Designing a minibinder against a tick ML domain protein

An exposed β-strand offers a binder backbone hydrogen bonds, but it poses a chemical problem: those groups are already well served by water, and the side chains around them mix hydrophobic and charged surfaces. A partner has to pair with the strand and cover the greasy parts without stranding a charge. The target here was a putative ML domain protein from Ixodes, possibly one domain of a larger protein. All structures and binding changes described below came from computation, and none was measured in the lab.

Target sequence: MNASLVFVVLLATVCAAQQEIKLRKCKDFGDHQLLKSLMITPCDSDPCTFERGESYNATFMAESPEDIEDMHVKLGVQSHTDSFKINMATWDSCHFVDVPCTVKAGETFRGNVKVPIHKAFSAGKLTVRIEVGPMMKKFACGEFDIVEL

Starting design, a minibinder of 74 residues: GRPIGLDWEVEAGEGATAEQRIRALIIVAAFQRRLLLDAVERDPSPETLRQAREAARRTMRRVRREIEEVLAAA

Predicted structure:
């Protein structure tokens, strides 16, 4: 590899770090699949360190156990420092969150959720939960921690 | 078309202060605002703008009401 190619590759690598995050099954959720994968950008550690007031992209993969026509995404954020949990979902997720509206049984699909880390969160550990599936019964869930500075 | 909206709940832990509860409500408002901006960016039609404004107004009314309830209980 010549010096010009190495230079270009190094610049591309420095532009935005991506981090694969180790997920755990969701507590008190009931029977569910774990999300197949999660990548967070920008991030270079697990748990990710987040700066307040910045936005982060969470890209997940999931495999659908059935035909789904109205995909839904629910985001939960628990502040351990401030002793609260916020649960949020759009009524029409597939049109306002980057996920496919329809998938067939057995299909692996990708979703992207932008997570704004608001200044009002106190510094410390946050636990994030991503739930995916039909509005009335999500089939997949994953939890992970982040550290907000 | 379908209305733009955020379904949300805040669960306060045992011993959560009024300040912590209000902080959570402010965060919900910020998430709602981000969602509405993203929706308008994807579809900047007059109808999407109208729905986004209505959803923002609904969320702010609920947030103000819940803050008042927290303050009244404190």
């Amino acid at each position: 590899m010549n010096a010009s190619l190495v230079f270009v590759v190094l610049l591309a690598t420095v532009c935005a770090a991506q981090q694969e995050i180790k997920l755990r099954k969701c507590k008190d959720f009931g029977d569910h699949q774990l999300l197949k994968s999660l990548m967070i950008t920008p991030c270079d550690s697990d748990p990710c360190t987040f700066e307040r007031g910045e936005s982060y992209n969470a890209t997940f993969m999931a495999e659908s156990p059935e035909d789904i026509e109205d995909m839904h995404v629910k985001l939960g954020v628990q502040s351990h420092t401030d002793s609260f949990k916020i649960n949020m979902a759009t009524w029409d997720s597939c049109h306002f969150v980057d996920v496919p509206c329809t998938v067939k049984a057995g299909e692996t699909f990708r979703g992207n959720v932008k997570v704004p880390i608001h200044k009002a969160f106190s510094a410390g550990k946050l636990t994030v939960r991503i739930e995916v599936g039909p509005m009335m019964k999500k089939f997949a869930c994953g939890e992970f921690d982040i550290v907000e500075l | 078309g379908r209305p733009i909206g955020l379904d949300w709940e805040v669960e306060a832990g045992e011993g959560a202060t009024a300040e912590q509860r209000i902080r959570a409500l402010i965060i919900v408002a910020a998430f709602q605002r981000r969602l509405l901006l993203d929706a308008v960016e994807r579809d900047p039609s007059p109808e999407t703008l109208r729905q986004a404004r209505e959803a923002a107004r609904r969320t702010m009314r609920r947030v103000r009401r819940e803050i008042e309830e927290v303050l009244a209980a404190a």

In the starting model, the binder's first strand paired with the target through backbone hydrogen bonds, from binder G5, D7, E9, E11 and G13 to target W91, A89, N87, K85 and S83, respectively. The binder's first helix lay alongside, covering target F84, I86, M88 and F96 and reaching P116 and the loop around H118. Binder R2, R23 and D38 formed salt bridges. Each step introduced mutations into the best design so far and was judged against it.

The first step combined L6R and F31E, and the result was a predicted loss. Binder L6 had rested against target M88, A89 and T90, while F31, on the helix, had covered target M88 and P116. The mutant could not be placed on the target with confidence, so its contacts cannot be read. Putting charges in place of hydrophobic side chains around a methionine plausibly cost too much desolvation, and the starting design was retained.

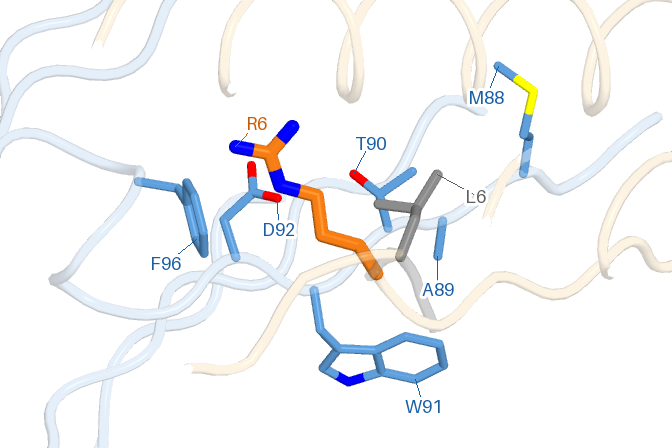
L6R in close-up with target M88, A89, T90, W91, D92 and F96, showing the old side chain in gray, the new one in orange and the target's residues in blue. In every panel, a dashed line is a polar contact in that particular model; a bond that most other predictions lack is treated as absent in the text.

Next came Q32V with R61E, which came out ahead in the prediction. Neither original residue had a persistent contact with the target. The new valine brushed target M88, and the neighboring binder F31 picked up target V115, while position 61, on the second helix, remained out of contact. A small hydrophobic group beside the methionine is the more visible explanation, although an indirect effect of the charge reversal cannot be excluded. Both mutations were carried forward.

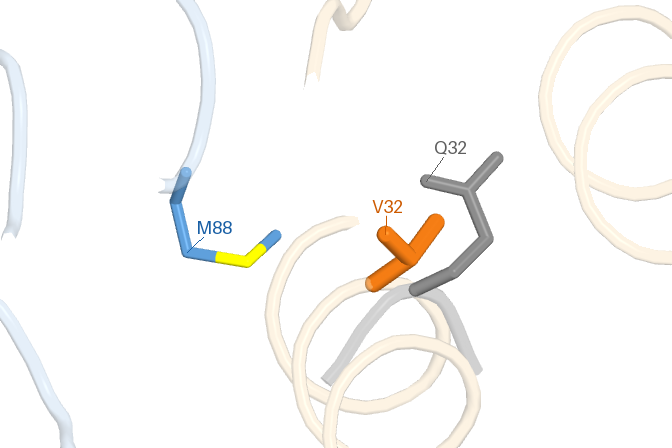
Q32V beside target M88.

G13V and Q20N together were predicted to be tolerated, with no real gain. In the binder's loop, V13 kept the backbone hydrogen bond to target S83 and added side-chain contact with S83 and F84. On the helix, N20 did what the glutamine had done, lying against target D82 and hydrogen bonding to its backbone. Binder E11 lost its bond to target N87 and F31 lost V115, which may have offset the added surface. The pair was not kept.

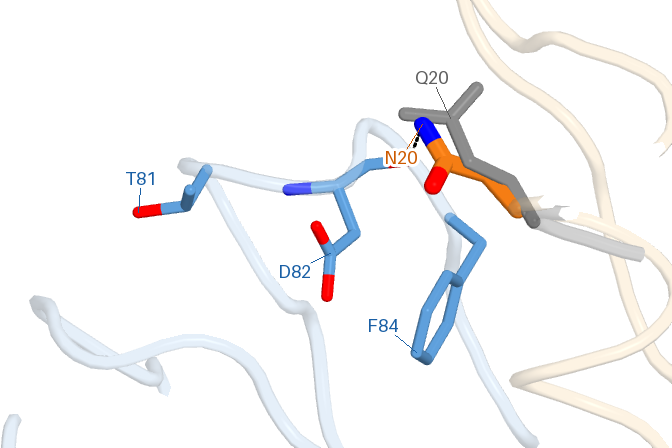
Q20N with target T81, D82 and F84.

The step that paired E9D with Q20A gave a predicted gain. Binder E9 had held target N87 only through the backbone; the shorter aspartate kept that bond, added another and settled against the asparagine. A20 gave up the hydrogen bond to the backbone of target D82 but stayed in contact, and binder A16 now reached target S83. The shorter side chains may have let this end of the binder sit closer. Both joined the best design so far.

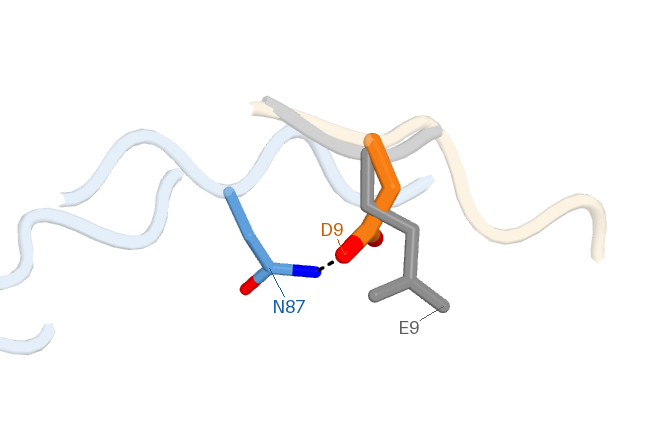
E9D next to target N87.

D9E and A24L were then predicted to destabilize the complex severely. Restoring the glutamate removed the extra hydrogen bond to target N87, and binder E11 lost its own bond to that residue. Binder A24 had fitted against both F84 and I86 of the target, whereas leucine touched only F84, and binder A16 came away from target S83. That a larger residue made fewer contacts suggests it propped the helix away from the strand, though the reversal at position 9 may have shared the cost. A24 and D9 stayed.

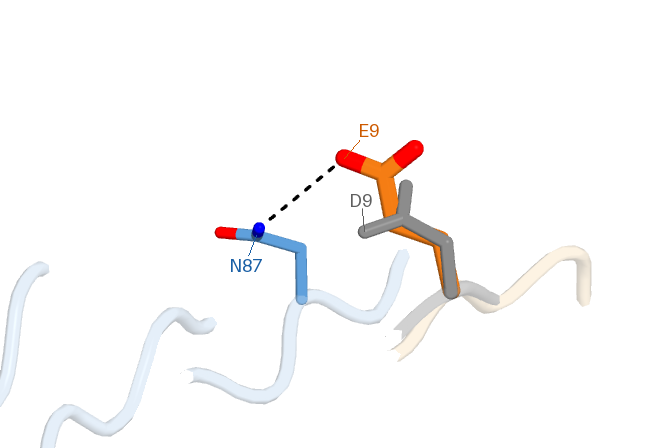
D9E next to target N87.

With A24V and F31L, the design fell far behind in the prediction. Valine, like leucine, retained target F84 and lost I86. L31 still reached target M88 and P116, but binder A16, A20 and V32 lost their contacts with target S83, D82 and M88. The recurring pattern at position 24 pointed to a space with room for little more than a methyl group. Losing the broad aromatic face at position 31 may also have mattered, and neither mutation was retained.

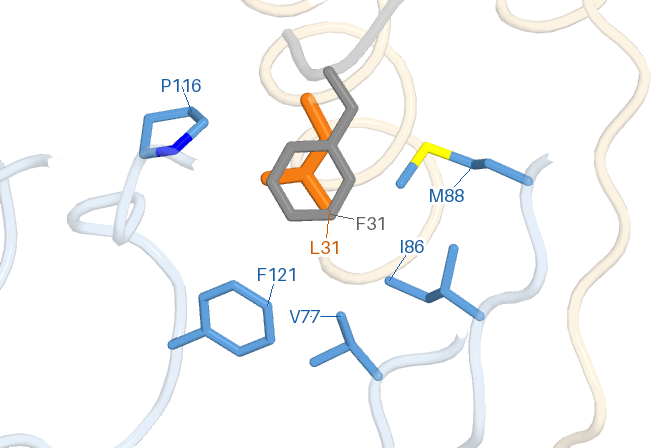
F31L among target V77, I86, M88, P116 and F121.

P3R with R23V made essentially no predicted difference. Binder P3 had only grazed target D92, while the arginine lay against target W91, whose ring is a good partner for a guanidinium group. V23 preserved contact with target A120 but gave up the salt bridge to D82 and the hydrogen bond to S122. Either those exposed polar interactions were worth little, or gains near the binder's N-terminus, including a hydrogen bond from D7 to target W91, compensated. The best design so far was unchanged.

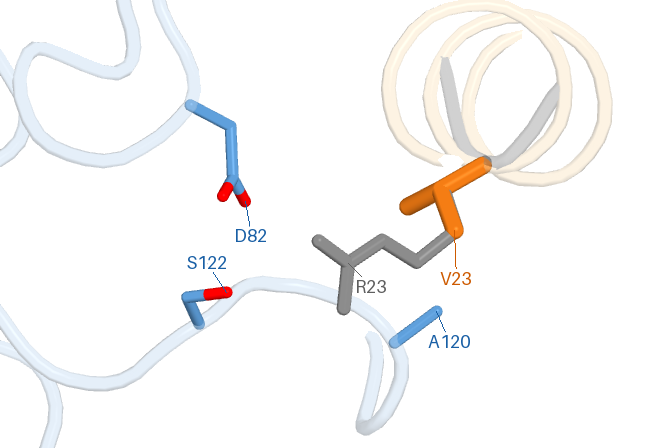
R23V with target D82, A120 and S122.

The conservative pair L6I and V32I also left the prediction about level. Binder L6 had light contacts spread from target M88 to W91 and across to F96, and isoleucine kept only those with A89 and T90. I32 met target M88 just as the valine had. Both positions appeared to accept a similar aliphatic side chain, but neither mutation was adopted.

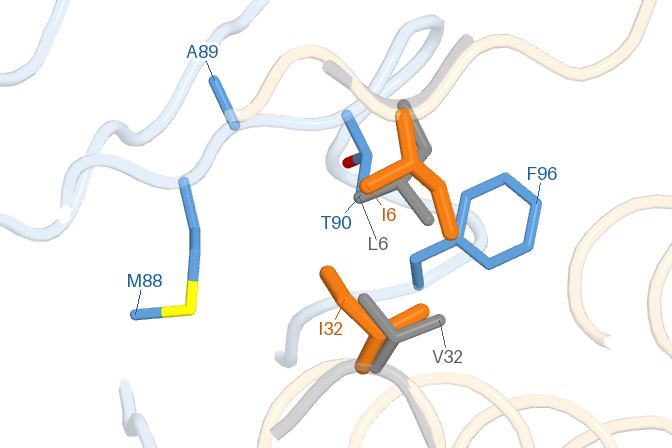
L6I and V32I with target M88, A89, T90 and F96.

I4L and D38L were predicted to be advantageous. Binder L4 lay against target F96, as the isoleucine had. L38 traded the aspartate's salt bridge with target K114 for glancing contact with H95 and F96. Elsewhere, binder R2 gained a salt bridge to target D92 and R23 a hydrogen bond to the backbone of A120. An exposed ion pair often contributes little, so a more hydrophobic rim around F96 may have been the better bargain. The two contributions could not be separated, and both mutations were carried forward.

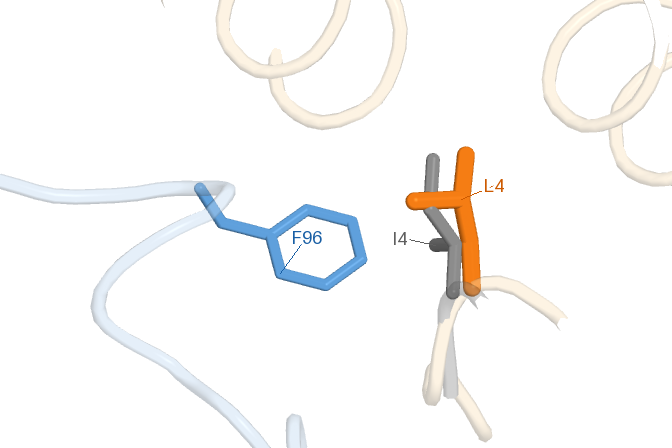
I4L against target F96.

G5E combined with D9E brought a predicted loss. Binder E5 maintained the backbone bond to target W91 and added contact with it, but E9 was again reduced to its backbone bond with target N87. This fitted the idea that aspartate has the right reach for that asparagine. An acidic side chain against the tryptophan may also have been unhelpful, and the pair was dropped.

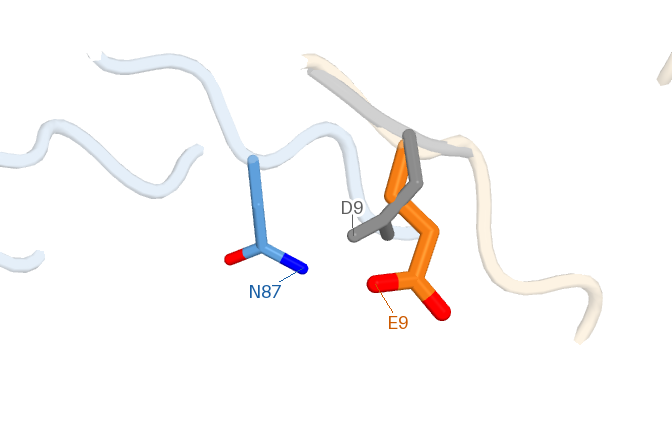
D9E and its target neighbor N87.

In the following step, G5Y and E11W were predicted to be strongly damaging. Both residues preserved their backbone pairing, and the tyrosine lay against target W91, but W11 lost the hydrogen bond that glutamate had made to target N87. That modest change does not readily explain so large a loss. Still, added contact with W91 from position 5 had again failed to bring a net benefit, and the binder kept G5 and E11.

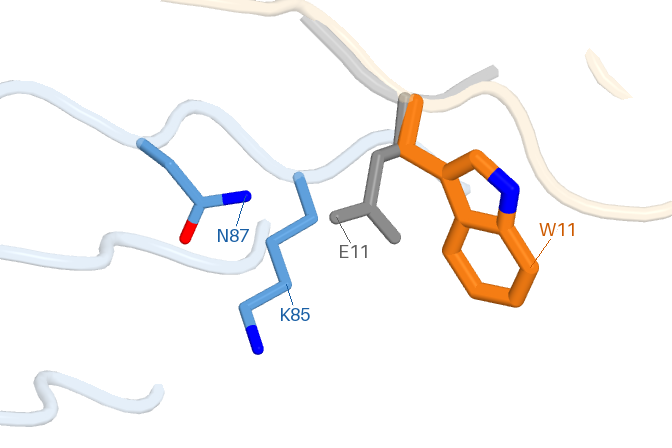
E11W with target K85 and N87.

D7F and A16I proved neutral in the prediction. Binder F7 kept the aspartate's backbone bond to target A89 and its contact with W91, and I16 touched target S83 as alanine had. Small gains and losses were scattered over the rest of the interface. The extra hydrophobic bulk seemed to find no new partner at either position, so the best design so far stood.

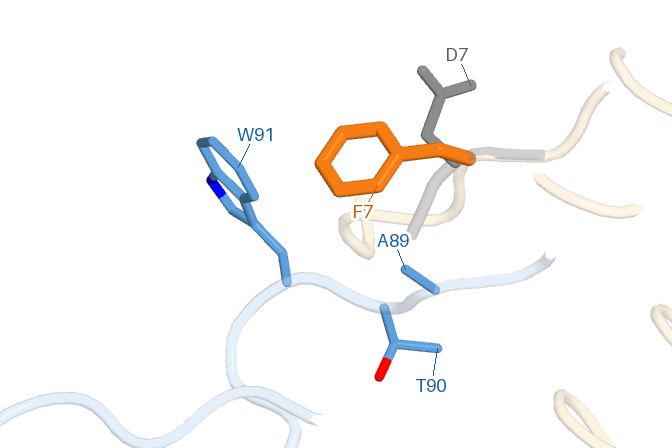
D7F alongside target A89, T90 and W91.

V32F with L38A came out behind in the prediction. Phenylalanine lost the contact with target M88 that both valine and isoleucine had made, perhaps because the ring had to turn away. Alanine was apparently too short to reach target H95 and F96. Binder L6 also left F96, and R2 lost its salt bridges to target D70 and D92, suggesting that this end of the interface had loosened. V32 and L38 remained.

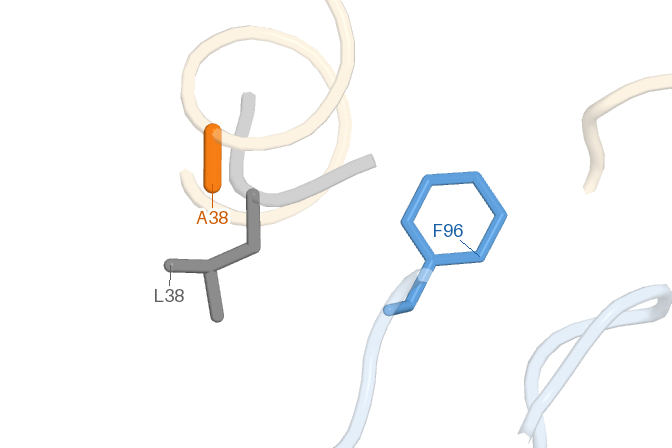
L38A near target F96.

A20M and R42H produced a large predicted loss. Where binder A20 had sat against target D82, methionine only skimmed D82, S83 and F84, while binder A16 lost target S83 and A24 lost I86. This resembled the changes seen when position 24 was enlarged. Farther along the helix, R42 had spanned target H95 and F96, but the shorter histidine reached only F96. Either change could have been costly, and both were discarded.

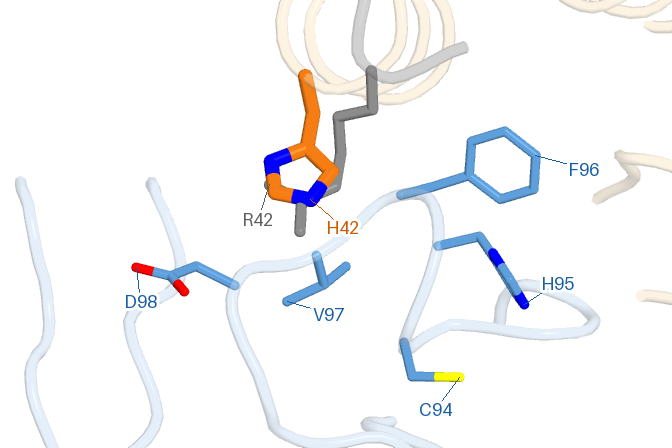
R42H with target C94, H95, F96, V97 and D98.

The pair I27E and R42Y was predicted to destabilize the complex markedly. Binder I27 had nestled among target I86, H118, A120 and F121; glutamate lost H118 and placed a carboxylate among the hydrophobic remainder. Y42 left target H95 and lay over F96, V97 and D98. The whole binder shifted, making new contacts with target F84 and K85 while losing others at S83, N87 and F96. Partial burial of the charge is a likely cause, although the tyrosine may have contributed. Neither was kept.

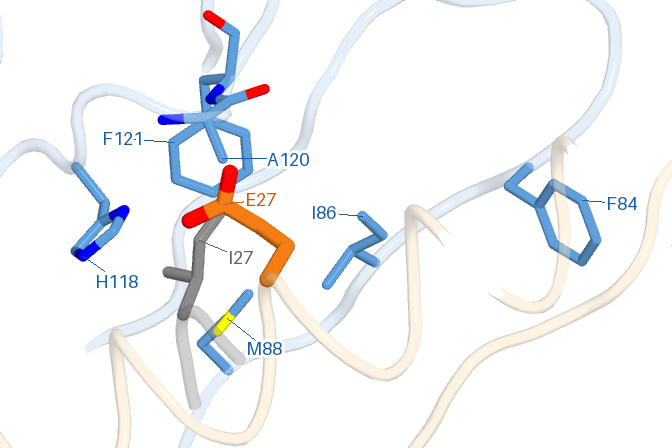
I27E among target F84, I86, M88, H118, A120 and F121.

A20H and R23H likewise fell well behind in the prediction. Binder H20 made only faint contact with target D82 and F84. H23 held on to target A120 but lost the D82 salt bridge and the S122 hydrogen bond, and the distant binder R2 lost its salt bridges. Since R23V had surrendered the same D82 and S122 interactions without a net penalty, crowding by two rings on neighboring helical turns seems a better explanation than the missing charge alone. The best design so far was retained.

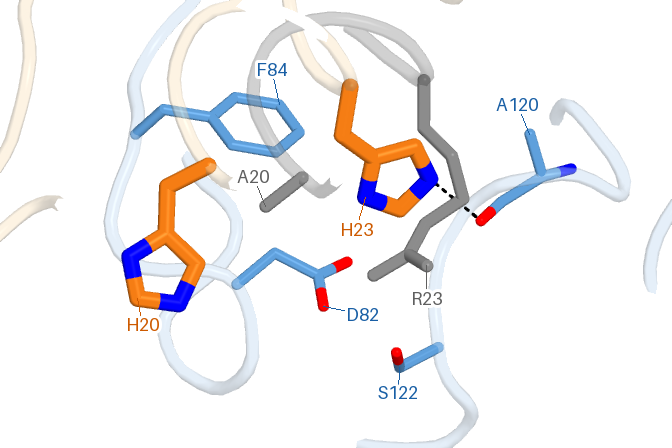
R23H and A20H with target D82, F84, A120 and S122.

Combining A20H with L38G gave a predicted loss of more ordinary size. This time binder H20 lay against target D82 and hydrogen bonded to its backbone, yet A24 lost target I86 and R23 lost its bond to the backbone of A120. G38 remained marginally in touch with target H95 and F96, but glycine offers no side chain to cover them and tends to weaken a helix. The result was consistent with a preference for alanine at 20 and leucine at 38, and both stayed.

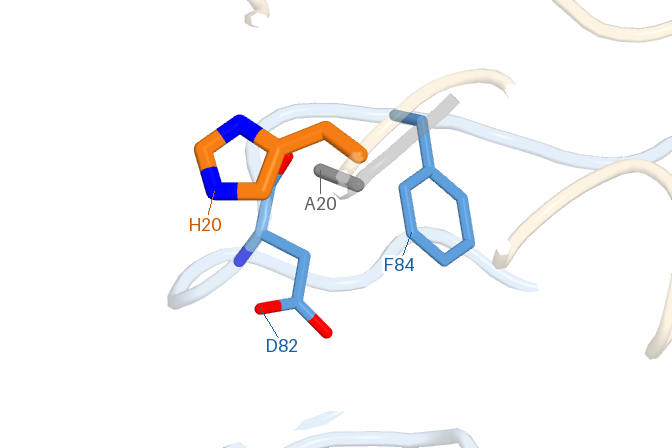
A20H with target D82 and F84.

The best design overall was therefore the one from the ninth step, carrying I4L, E9D, Q20A, Q32V, D38L and R61E. It came out far ahead of the starting design in the prediction, with a confidently modelled interface.

Final design: GRPLGLDWDVEAGEGATAEARIRALIIVAAFVRRLLLLAVERDPSPETLRQAREAARRTMERVRREIEEVLAAA

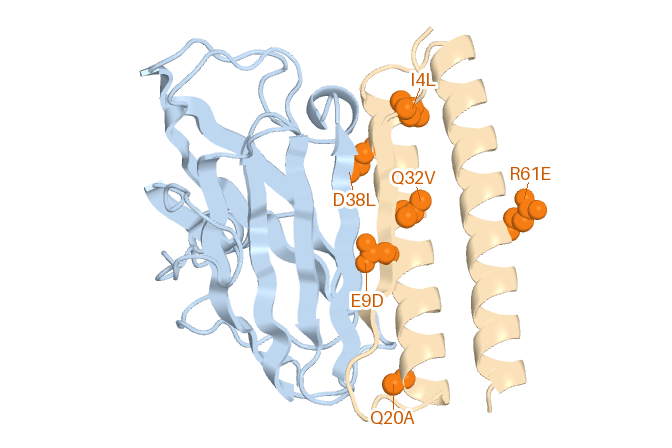
The whole final complex, with the target in pale blue, the binder in pale orange and the side chains that differ from the start as orange spheres.

For this target, the predictions favor a binder strand paired along target S83 to W91, with aspartate at binder position 9 and glutamate at 11 to engage target N87, and glycine retained at 5. Beside it they favor a closely seated helix, with alanine at 20 and 24 facing target D82, F84 and I86. Hydrophobic side chains carry the middle: binder I27 against target I86 and F121, F31 against M88 and P116, and valine or isoleucine at 32 against M88. Target F96 is best surrounded by aliphatic residues at binder 4, 6, 35 and 38, with R42 reaching across to target H95.

The changes to avoid are charges at binder 6, 27 or 31, anything larger than alanine at 24, bulky residues at 20, rings at 32 or 42, and trimming L38. Positions 3, 7, 13 and 16 appeared more forgiving, and not every salt bridge needed preserving. Because mutations always came in pairs, each individual preference remains an inference, but together the predictions favor a snug fit over the target's hydrophobic surface more than added bulk.